# Swapping side chains on a minibinder for Brucella octanoyltransferase

The target is the BPL/LPL catalytic domain of octanoyltransferase from Brucella melitensis biotype 1.

Target sequence: GTASELVWLVEHPPLYTAGTSANAEDLLTPDRFPVFNTGRGGEYTYHGPGQRVAYVMLDLKRRREDVRAFVASLEQWIIETLAAFNIKGERREDRVGVWVVRPEKPRLADGSMCEDKIAAIGIRLRRWVSFHGIAINVEPDLSHYGGIVPCGISEHGVTSLVDLGLPVTMGDVDVALGKAFESVFGPRQ

Starting binder: DIEFIVISKGRFYVPNGDEDKYTFIAVNGGKISELEFTDEDFDKYSVSEIIEKIKEFIKANEQ

All structures and binding outcomes here are computed predictions, with no experiment behind them.

## Step 1: F4K and D39K

Applied to the starting binder, our first template, F4K and D39K are predicted to harm binding. F4 rests among the target's hydrophobic V7, L9 and F181, while D39 forms a salt bridge with target R126. Lysine plausibly suits neither site, but no reliable pose emerges and the blame cannot be divided.

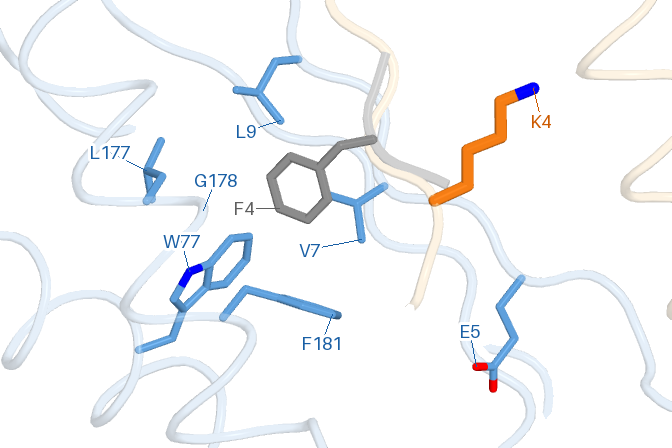
F4K near target V7, L9 and F181, with the old side chain gray, the new one orange and target residues blue. The close-ups each come from a single predicted structure, whose polar contacts are dashed; some don't hold up in repeat predictions, and the text doesn't count them.

## Step 2: S48E

When you put S48E into the binder, predicted affinity holds. Glutamate still touches target A3 but loses serine's hydrogen bond to the backbone of target S4, which therefore seems dispensable. The template stays.

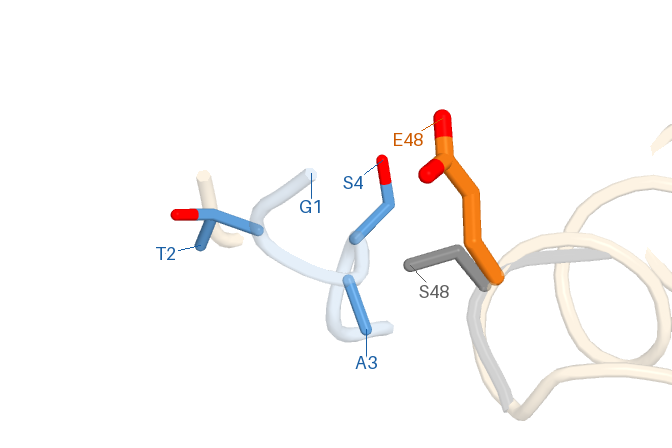
S48E beside target A3 and S4.

## Step 3: I2K and E3R

After I2K and E3R, predicted affinity is probably lower. R3 gains a salt bridge to target E5 but sits near positive R63 and loses backbone bonds to E5 and V7. Binder F4 also leaves target V7, L9 and G178, suggesting that the first strand slips. Neither swap is kept.

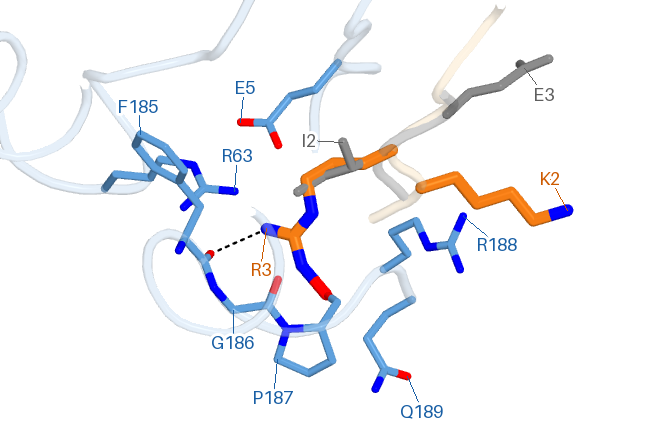
I2K and E3R near target E5, R63 and Q189.

## Step 4: E3Y and I54W

Together, E3Y and I54W are predicted to be highly detrimental, and both are dropped. In the template, E3 pairs with the target's backbone at E5 and V7, and I54 leans on target M57. The bulky rings may not fit, but there is no trustworthy pose to check.

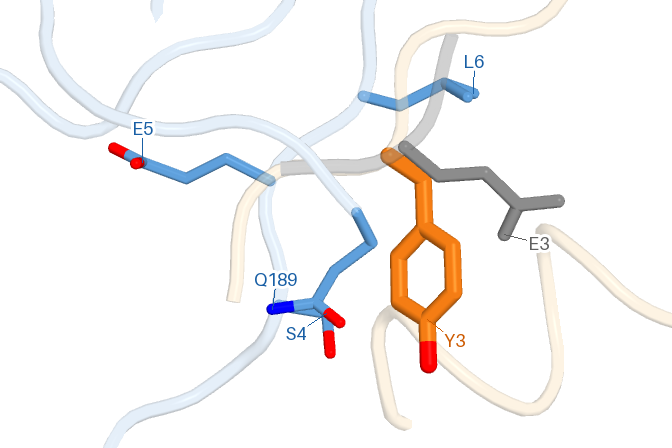
E3Y near target E5, L6 and Q189.

## Step 5: P15I

Put P15I into the binder and predicted affinity rises. Proline touches only target H132, whereas isoleucine also reaches W8 and Y55. A branched hydrophobic residue suits a strand and likely fills this aromatic patch better. This becomes the template.

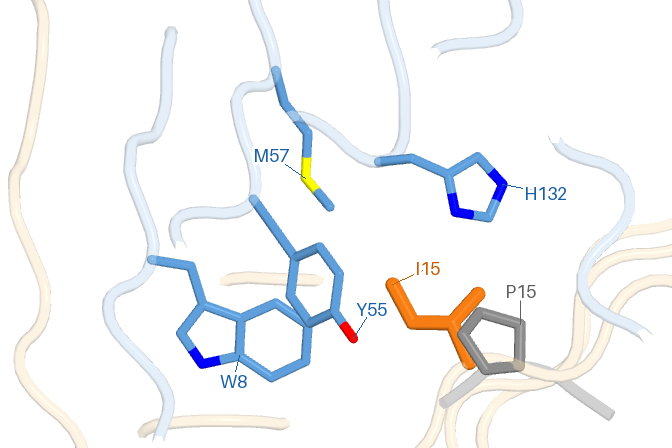
P15I among target W8, Y55 and H132.

## Step 6: V6K and Y13G

After V6K and Y13G, modelled affinity is lower, so the template stands. K6 stays against target L9 and adds a salt bridge to D174. Glycine makes backbone hydrogen bonds to target H12 and Y55, but has no side chain to replace tyrosine's contact with W8.

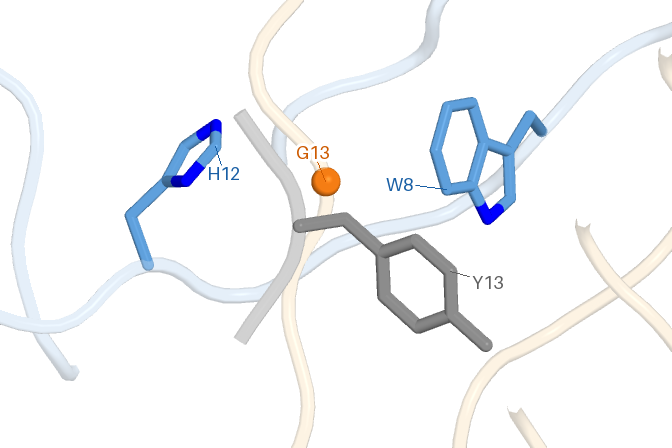
Y13G near target W8 and H12.

## Step 7: V6K

Applied alone, V6K is predicted to be neutral and is not adopted. Lysine keeps valine's contact with target L9, and its attraction to D174 may be offset by the target's nearby R52. That points to Y13G as the likely problem in step 6.

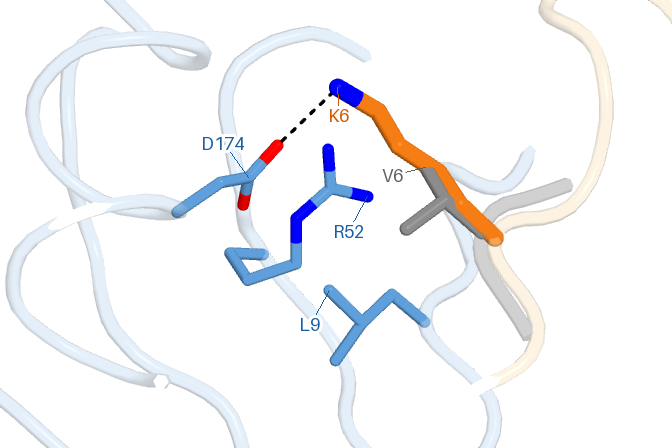
V6K with target L9, R52 and D174.

## Step 8: I2T and N16K

When you add I2T and N16K, computed affinity rises. Threonine preserves contact with target F181 while adding hydrogen bonds to E5 and the P187 backbone. N16 only grazes target N37 and T38, whereas K16 lies against F36. Either swap could be responsible, and both enter the template.

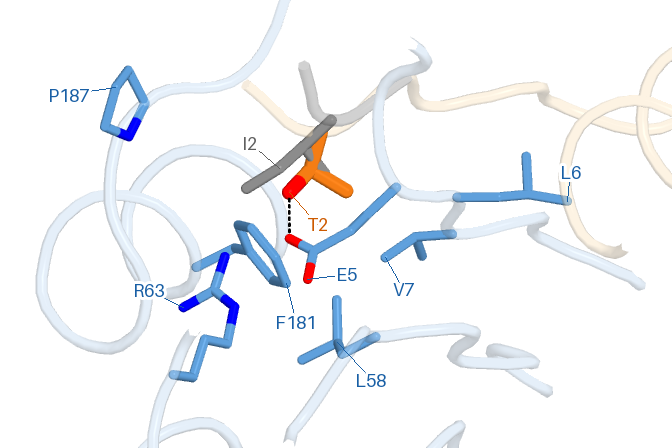
I2T near target E5, F181 and P187.

## Step 9: D1S and F12H

After D1S and F12H, predicted affinity is far lower. D1 contacts target E5 and P187 through Q189, and F12 nestles against target P13, L15 and F36. Neither replacement keeps a stable contact, and the binder shifts position, perhaps for want of an anchor. Both are discarded.

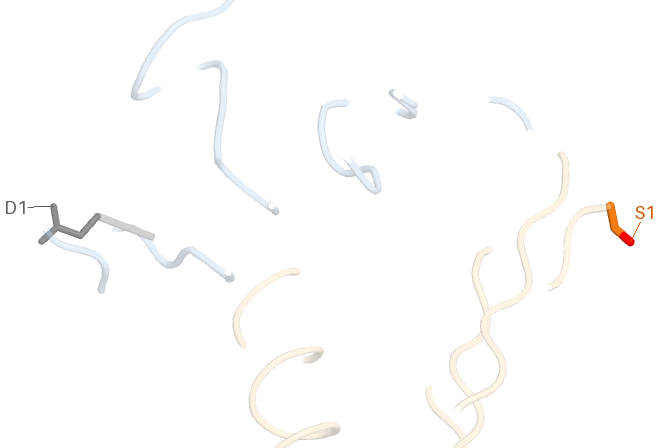
D1S, with the old binder laid onto the new pose and no target residue close enough to draw.

## Step 10: I7S and G17T

Applied to the template, I7S and G17T are predicted to benefit binding, and both carry forward. Serine trades isoleucine's hydrophobic contacts for a hydrogen bond to target W8, retaining the backbone pairing with L9.

Where G17 offers only backbone bonds to target N37 and T38, threonine hydrogen-bonds with T38, G39, R124 and H132 and touches F131. That network is a tempting explanation, though neither swap is tested alone.

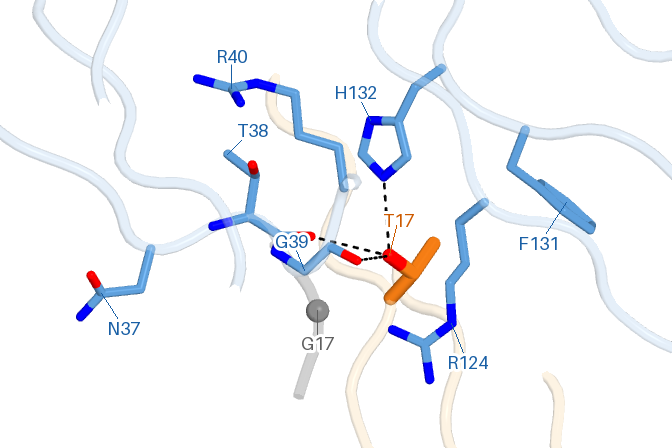
G17T among target T38, G39, R124, F131 and H132.

## Step 11: K9P

With K9P in the binder, expected affinity holds. Lysine's salt bridge to target E11 disappears, and proline merely brushes that residue. This loop's charge pair apparently contributes little. The template keeps K9.

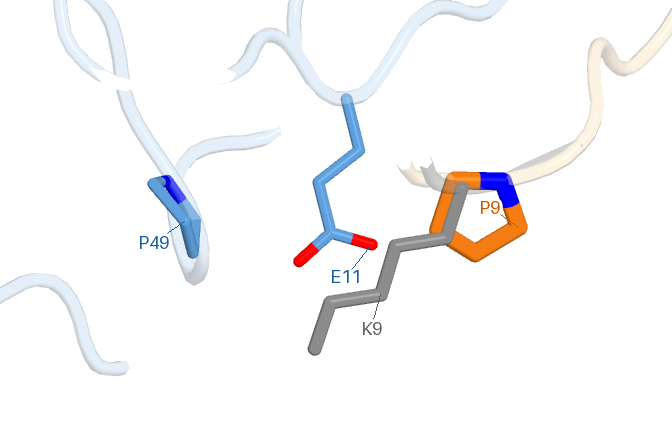
K9P near target E11 and P49.

## Step 12: D1S and R11I

After D1S and R11I, predicted affinity is about the same, and neither is retained. S1 exchanges contacts with target P187 and R188 for backbone bonds to the target's T2, A3 and E5. Binder position 11 has little contact to lose. This casts suspicion on F12H in step 9, although the template has since changed.

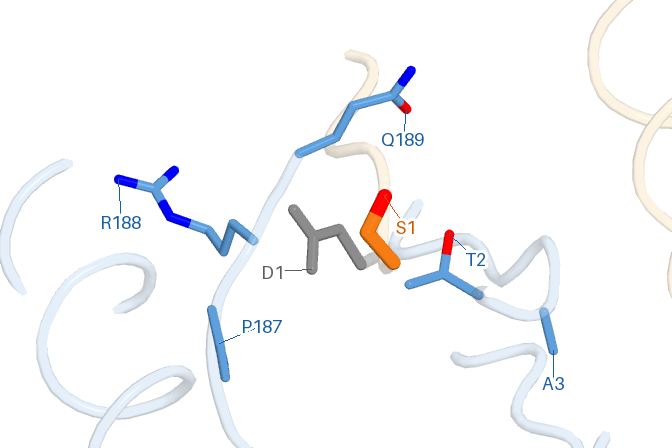
D1S near target T2, A3 and Q189.

## Step 13: V6K and V14L

Applied together, V6K and V14L are predicted to be slightly beneficial, giving a new template. K6 again pairs with target D174 near R52, and leucine touches target F36 as valine does. The earlier neutral result for V6K hints that leucine helps, but the contacts do not show how.

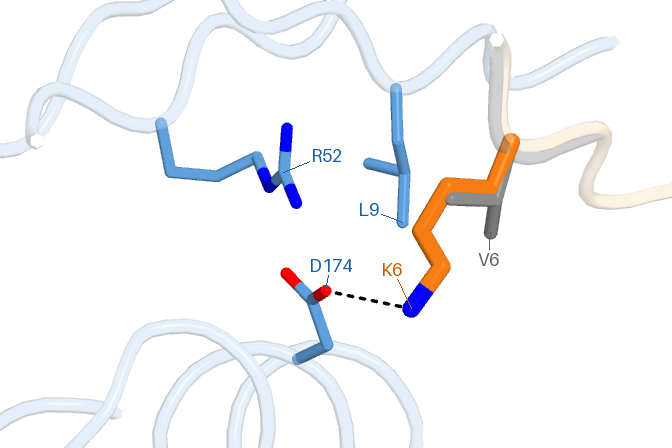
V6K beside target L9, R52 and D174.

## Step 14: R11I and F12L

When you introduce R11I and F12L, modelled affinity holds and the template is unchanged. I11 loses arginine's marginal contacts, while L12 touches target P13 instead of L15 and F36. A hydrophobic side chain without a ring may be enough here.

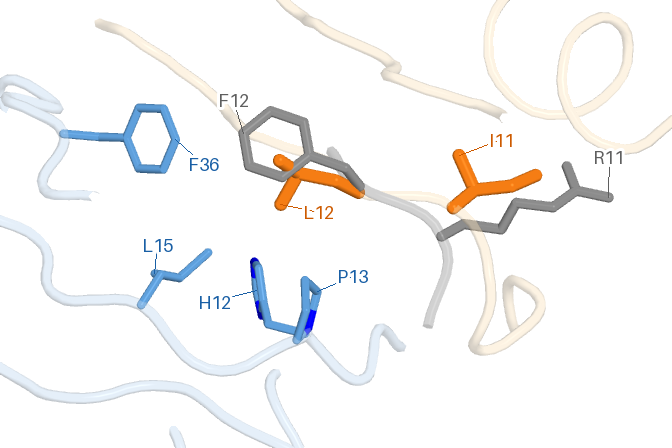
R11I and F12L near target P13, L15 and F36.

## The best design: I2T, V6K, I7S, V14L, P15I, N16K and G17T

The template from step 13 finishes on top, predicted to bind far better than the starting design, with a confidently modelled interface.

Final binder: DTEFIKSSKGRFYLIKTDEDKYTFIAVNGGKISELEFTDEDFDKYSVSEIIEKIKEFIKANEQ

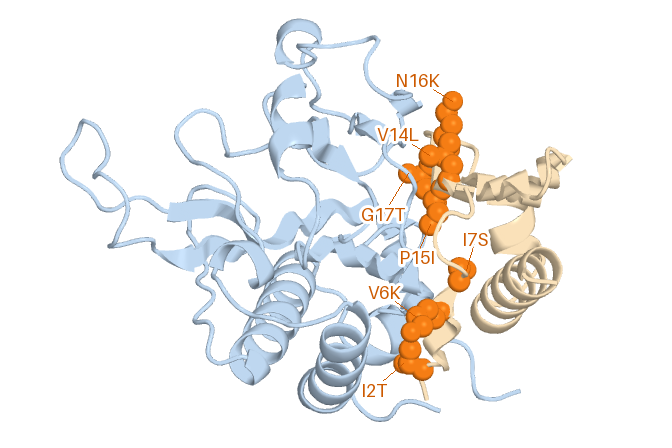
The final complex, with the target pale blue, the binder pale orange and changed side chains as orange spheres.

## What this target wants

The predictions favor a first strand that pairs with the target's backbone at E5, V7 and L9, with binder F4 against the hydrophobic patch around target F181. Small hydroxyl side chains fit binder positions 2 and 7, though each arrives with another swap. Position 6 accepts valine or lysine.

On the second strand, they favor hydrophobic residues at 12 and 14, near target F36, and tyrosine over glycine at 13. Isoleucine at 15, reaching target W8, Y55 and H132, is the one gain traced to a single swap. Threonine appears to suit 17. In the binder's helices, acidic D39 and D43 meet target R126 and R127, while I51, I54 and I58 cover the surface around target M57 and W8.

The predictions argue against lysines at binder positions 4 and 39, bulky aromatics at 3 and 54, histidine at 12 and probably positive charges at 2 and 3. Each of these warnings comes from paired swaps, so the fault of any one residue remains uncertain.